# Antibody Fv variants against an alphaproteobacterial biotin attachment protein

Biotin attachment protein (target): MNMFDIKLTKLGQTMEEGTVTAWFRTVGERFEVGDPLYECETEKALTEVEATRAGILREILVSDGDVVEVGTVIARADEVD

Starting Fv, numbered sequentially along each chain: VH: EVQLVQSGAEVKKPGSSVKVSCKASGGIFKYYTMSWVRQAPGQGLEWMGGISLIRGTANYAQKFQGRVTITADESTSTAYMELSSLRSEDTAVYYCARKDIVSPIPVDSWGQGTLVTVSS VL: NFMLTQPHSVSESPGKTVTISCTRSSGNERLLRVYWYQQRPGSAPTTVIYRNDKRPSGVPDRFSGSIDSSSNSASLTISGLKTEDEADYYCQSRVFGKGIYVFGGGTKLTVL

All structures and binding outcomes here were predicted computationally, not measured.

## VL p.Glu29Ile + p.Arg33Ser

VL Glu29 had no lasting contact, while VL Arg33 touched target Thr21 and Leu46 and salt-bridged Glu39. Predicted affinity was essentially unchanged. Ser33 only grazed the target, but new contacts from VL Leu31 and VH Pro104 may have compensated.

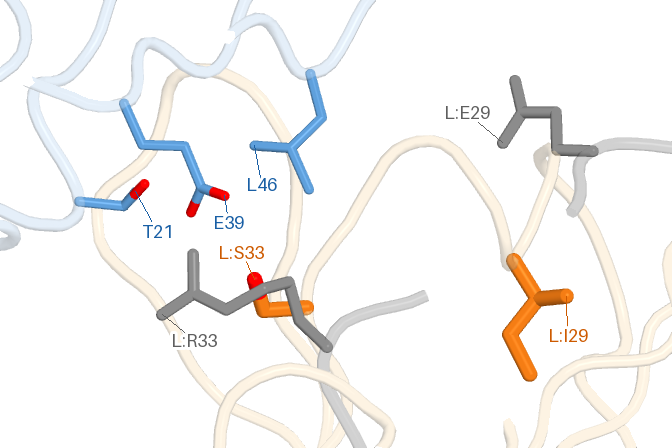
VL p.Glu29Ile + p.Arg33Ser, old side chains gray and new orange, with target Thr21, Glu39 and Leu46 in blue. Here and below, any dashes link polar atoms that lie close in one sampled model; the discussion ignores those that don't recur across predictions.

## VH p.Ser52Thr + VL p.Leu32Asp

VH Ser52 hydrogen-bonded to target Ser63 and Asp66, and VL Leu32 touched target Leu46. Computed binding held steady. Thr52 kept a hydroxyl bonded to Asp66 and Asp32 still reached Leu46, which probably explains the tolerance.

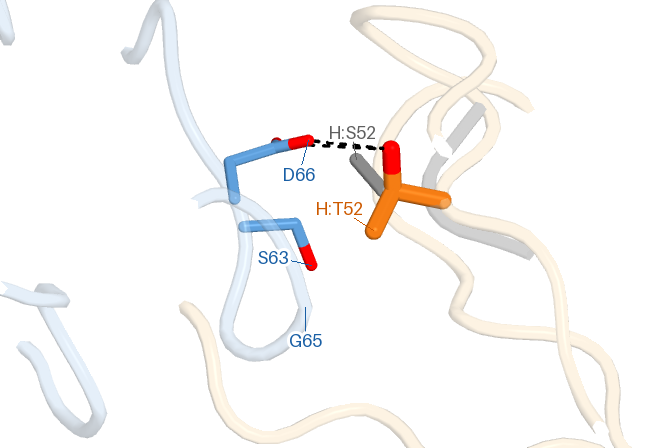
VH p.Ser52Thr with target Ser63, Gly65 and Asp66.

## VL p.Arg33Ser + p.Ile100Val + p.Tyr101Trp

In VL, Arg33 paired with target Glu39, Ile100 had no stable partner, and Tyr101 hydrogen-bonded to target Asp64. The variant came out level in the prediction, so the starting design stayed. Both polar interactions disappeared, suggesting neither was essential.

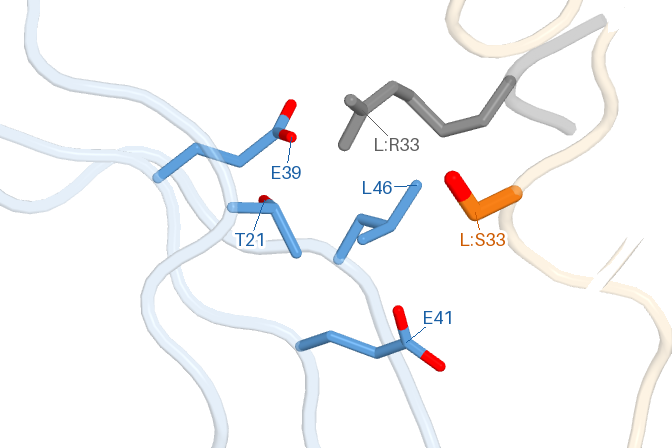
VL p.Arg33Ser with target Thr21, Glu39, Glu41 and Leu46.

## VH p.Val102Thr + VL p.Phe96Leu

VH Val102 rested against target Ile60, and VL Phe96 against target Glu41, Glu43 and Lys44. The pair was predicted to boost binding and was carried forward. Thr102 retained Ile60, while Leu96 traded Lys44 for Leu46. Leucine may fit better than a ring, though neither change was tested alone.

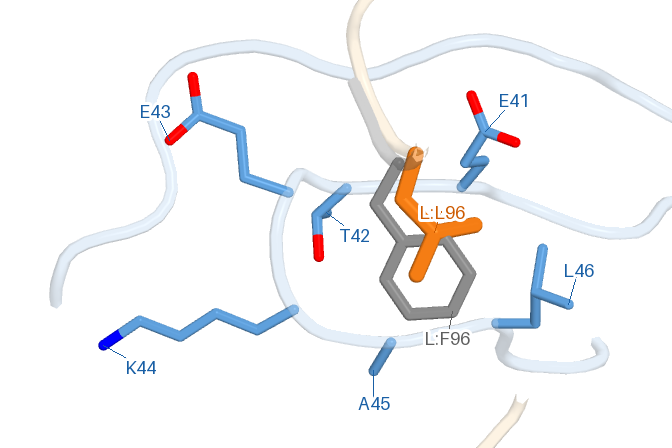
VL p.Phe96Leu with target Glu41 through Leu46.

## VH p.Tyr31His + VL p.Tyr101Val

VH Tyr31 contacted target Ile60, and VL Tyr101 now only brushed target Asp64. Computed binding roughly matched the best design so far. His31 grazed target Val27 and Val101 lost contact, so both tyrosines probably contributed little.

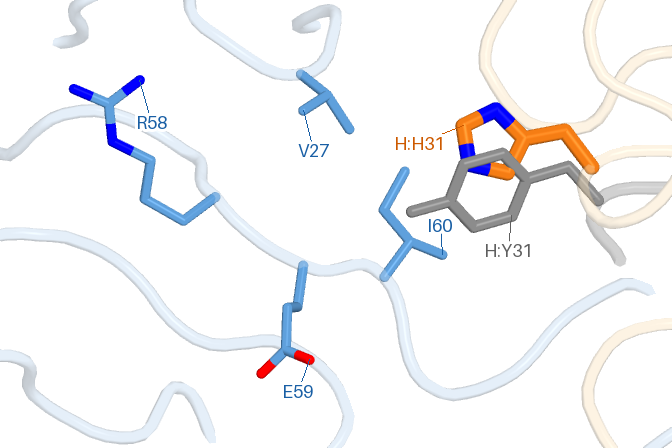
VH p.Tyr31His with target Val27 and Ile60.

## VH p.Ser52Thr + p.Ile54Leu

VH Ser52 hydrogen-bonded to target Ser63 and Gly65, and VH Ile54 lay along target Ile60, Leu61 and Val62. Predicted affinity stayed about the same, and neither change was kept. Leu54 covered the same residues and Thr52 bonded to target Asp66, apparently an even exchange.

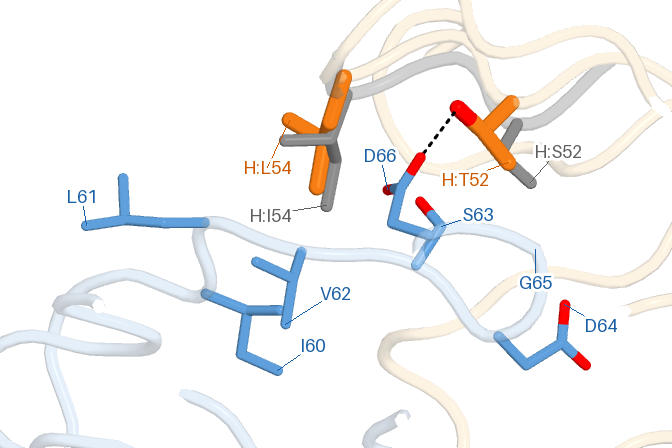
VH p.Ser52Thr + p.Ile54Leu with target Ile60 through Asp66.

## VH p.Tyr31Phe + VL p.Leu96Tyr

VH Tyr31 touched target Ile60, and VL Leu96 met target Glu41, Glu43 and Leu46. This variant was expected to be a weaker binder. Phe31 moved to target Val27, Tyr96 exchanged Leu46 for Thr42, and VH Thr57 lost its bond to target Asp66. A ring at VL 96 may have unsettled the fit.

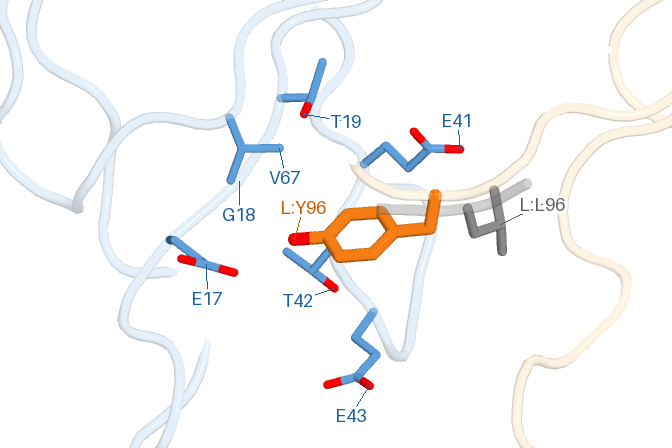
VL p.Leu96Tyr with target Glu41, Thr42 and Glu43.

## VH p.Arg55Thr + VL p.Arg94His

VH Arg55 lay against target Val62 and Asp66. VL Arg94 salt-bridged target Glu41 and bonded to the Asp64 backbone. Computed binding went down. His94 hydrogen-bonded to Glu41, but Thr55 hardly reached the target, the pose shifted and several VH hydrogen bonds broke. Removing positive charges probably suited this acidic surface poorly.

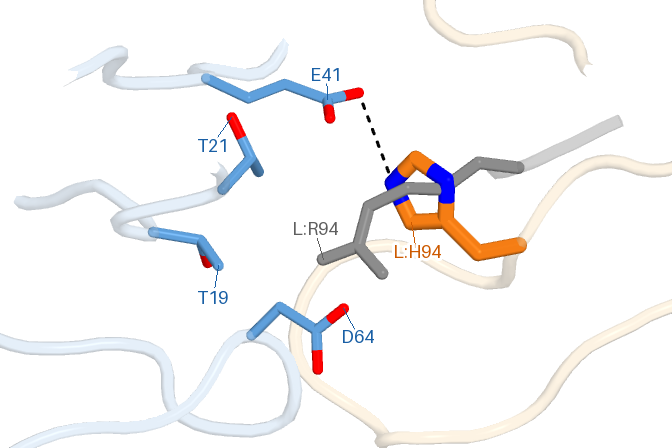
VL p.Arg94His with target Glu41 and Asp64.

## VH p.Ile101Ala + VL p.Leu96Ser + p.Gly97Leu

VH Ile101 touched target Ser63, VL Leu96 met target Glu41, Glu43 and Leu46, and VL Gly97 bonded through its backbone to Glu41. Predicted affinity increased, making this the best design so far. Ala101 and Ser96 made only faint contacts, whereas Leu97 kept the backbone bond and added target Gly18, Thr42 and Glu43. That extra packing is a plausible cause, though it was not isolated.

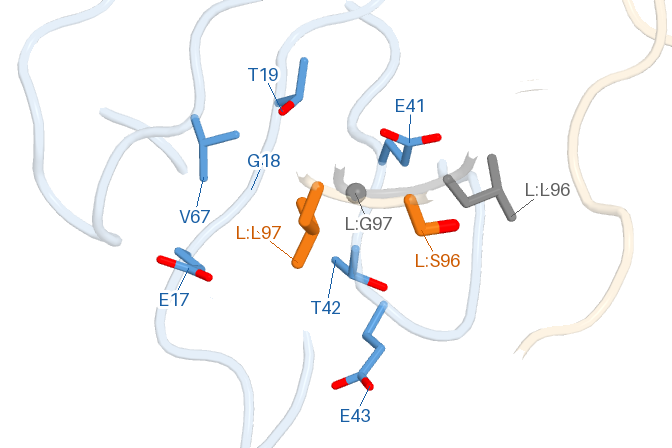
VL p.Leu96Ser + p.Gly97Leu with target Gly18 and Glu41 through Glu43.

## VL p.Ser96Phe + p.Leu97Gly

VL Ser96 skimmed target Glu41 through Glu43, while VL Leu97 covered target Gly18, Thr42 and Glu43. Restoring the starting residues was predicted to diminish binding. Phe96 contacted Glu41 and Glu43, but apparently could not replace the packing lost with Leu97.

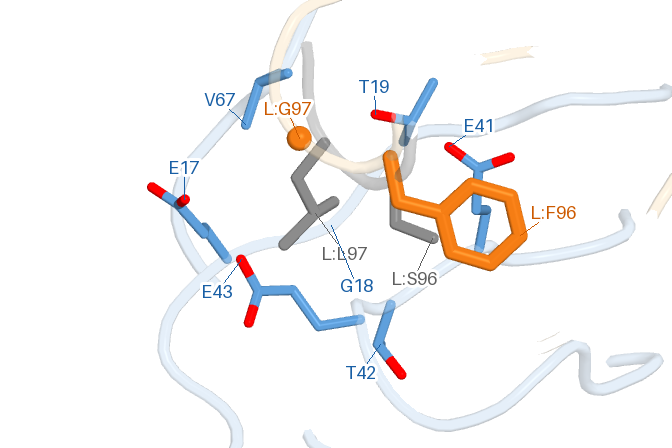
VL p.Ser96Phe + p.Leu97Gly with target Gly18, Glu41 and Glu43.

## VH p.Ile54Thr + VL p.Ser96Leu

VH Ile54 lay along target Ile60 through Val62, and VL Ser96 made only glancing contacts. The variant came out ahead in the prediction, and both changes were kept. Thr54 still touched Leu61 and Val62 while hydrogen-bonding to target Asp66 and to the Ser63 side chain and backbone. Leu96 leaned on target Glu41. The new hydroxyl may have helped by engaging polar groups that isoleucine could not.

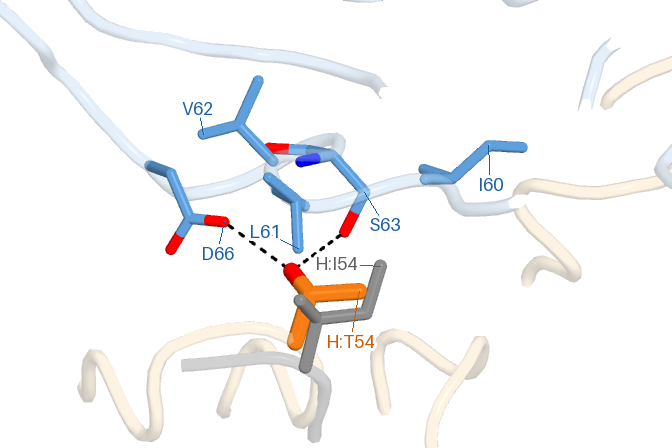
VH p.Ile54Thr with target Leu61, Val62, Ser63 and Asp66.

## VH p.Ala101Lys + VL p.Tyr101Phe

VH Ala101 touched target Ile60, and VL Tyr101 hydrogen-bonded to target Asp64. Predicted affinity decreased. Lys101 gained a backbone bond with target Trp23, but Phe101 could not bond to Asp64, and VH Thr54 lost part of its network. Since earlier variants tolerated losing the tyrosine, the long lysine is the likelier cause.

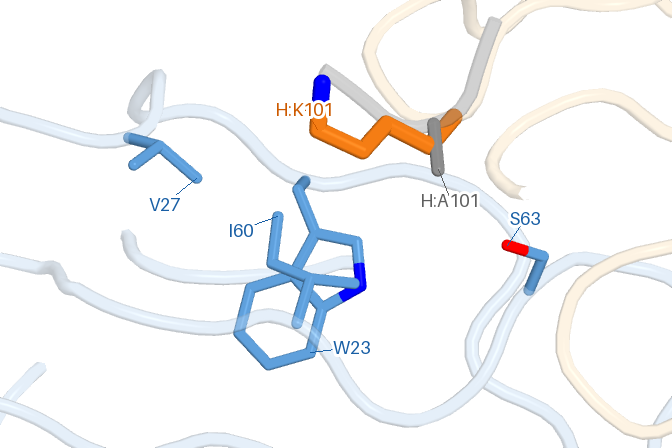
VH p.Ala101Lys with target Trp23, Ile60 and Ser63.

## VH p.Thr54Met + VL p.Leu97Asp

VH Thr54 bonded to target Ser63 and Asp66, and VL Leu97 covered target Gly18 and Glu41 through Glu43. Computed binding went down sharply. Met54 offered packing without hydrogen bonds, and Asp97 put a negative charge beside Glu41 and Glu43. Lost bonds and repulsion may both have contributed.

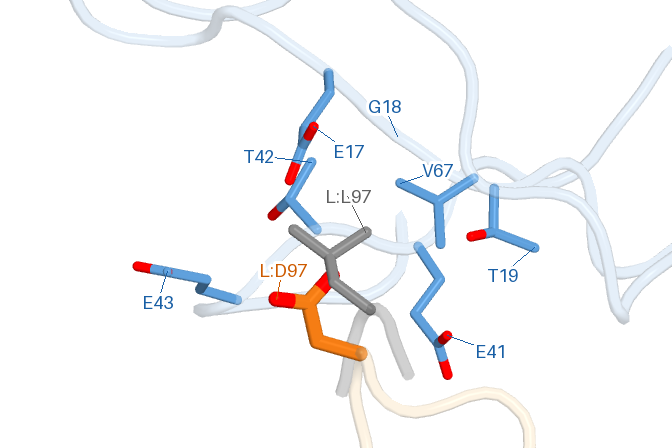
VL p.Leu97Asp with target Gly18, Glu41 and Glu43.

## VH p.Thr54His + p.Ala101Arg

VH Thr54 engaged target Leu61 through Ser63 and Asp66, and VH Ala101 met target Ile60. The variant was expected to be a much weaker binder. His54 retained only Leu61. Arg101 salt-bridged target Asp64 and bonded to the Trp23 backbone, apparently too little to offset its bulk or the missing Thr54 hydroxyl.

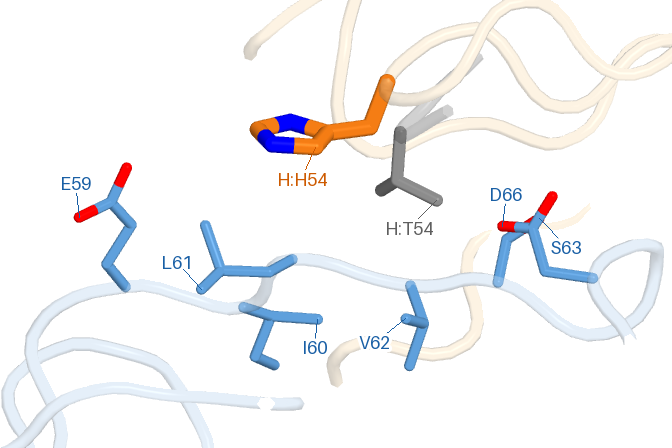
VH p.Thr54His with target Leu61, Ser63 and Asp66.

## VH p.Tyr31Asp + p.Ser52Asp

VH Tyr31 touched target Val27 and Ile60, and VH Ser52 bonded to target Ser63 and Asp66. The variant came out far behind in the prediction. It could not be placed reliably, so no contacts explain the result, although repulsion near target Asp64 and Asp66 is plausible.

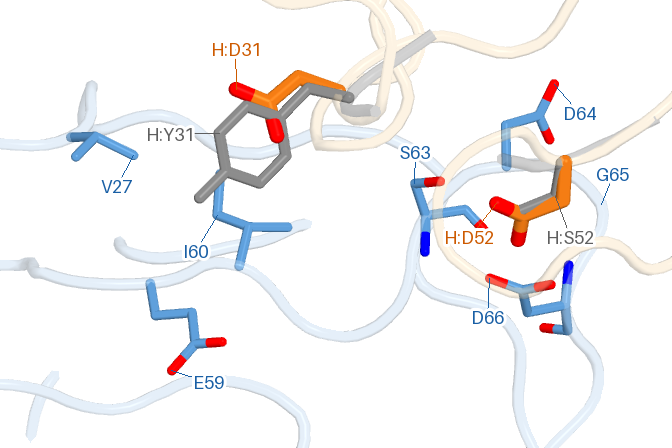
VH p.Tyr31Asp + p.Ser52Asp laid onto the earlier design's pose, with target Val27, Ile60, Ser63 and Asp66.

## The final design and what the target favors

The best design overall carried VH p.Ile54Thr + p.Ala101 in place of isoleucine + p.Val102Thr and VL p.Phe96Leu + p.Gly97Leu. Its interface was confidently modelled, and its predicted affinity was far above that of the starting design.

Final Fv: VH: EVQLVQSGAEVKKPGSSVKVSCKASGGIFKYYTMSWVRQAPGQGLEWMGGISLTRGTANYAQKFQGRVTITADESTSTAYMELSSLRSEDTAVYYCARKDATSPIPVDSWGQGTLVTVSS VL: NFMLTQPHSVSESPGKTVTISCTRSSGNERLLRVYWYQQRPGSAPTTVIYRNDKRPSGVPDRFSGSIDSSSNSASLTISGLKTEDEADYYCQSRVLLKGIYVFGGGTKLTVL

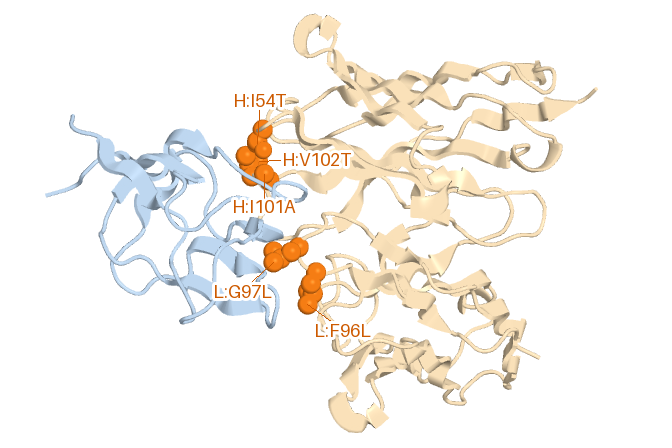
The final complex, target pale blue and binder pale orange, with changed side chains as orange spheres.

The predictions favored small hydroxyl side chains at VH 52 and 54, which joined VH Thr33, Thr57 and Asn59 in hydrogen-bonding the target's Ser63 to Asp66 loop. They also favored leucine at VL 97 over target Gly18 and Glu41 through Glu43, and arginines at VH 55 and VL 94 near target Asp66, Glu41 and Asp64. VL 33 and VL 101 appeared more forgiving.

The predictions argued against acidic residues at VL 97 or at VH 31 and 52 together, methionine or histidine at VH 54, long basic side chains at VH 101, and aromatic rings at VL 96. Every variant combined changes, so each single-position preference remains an inference.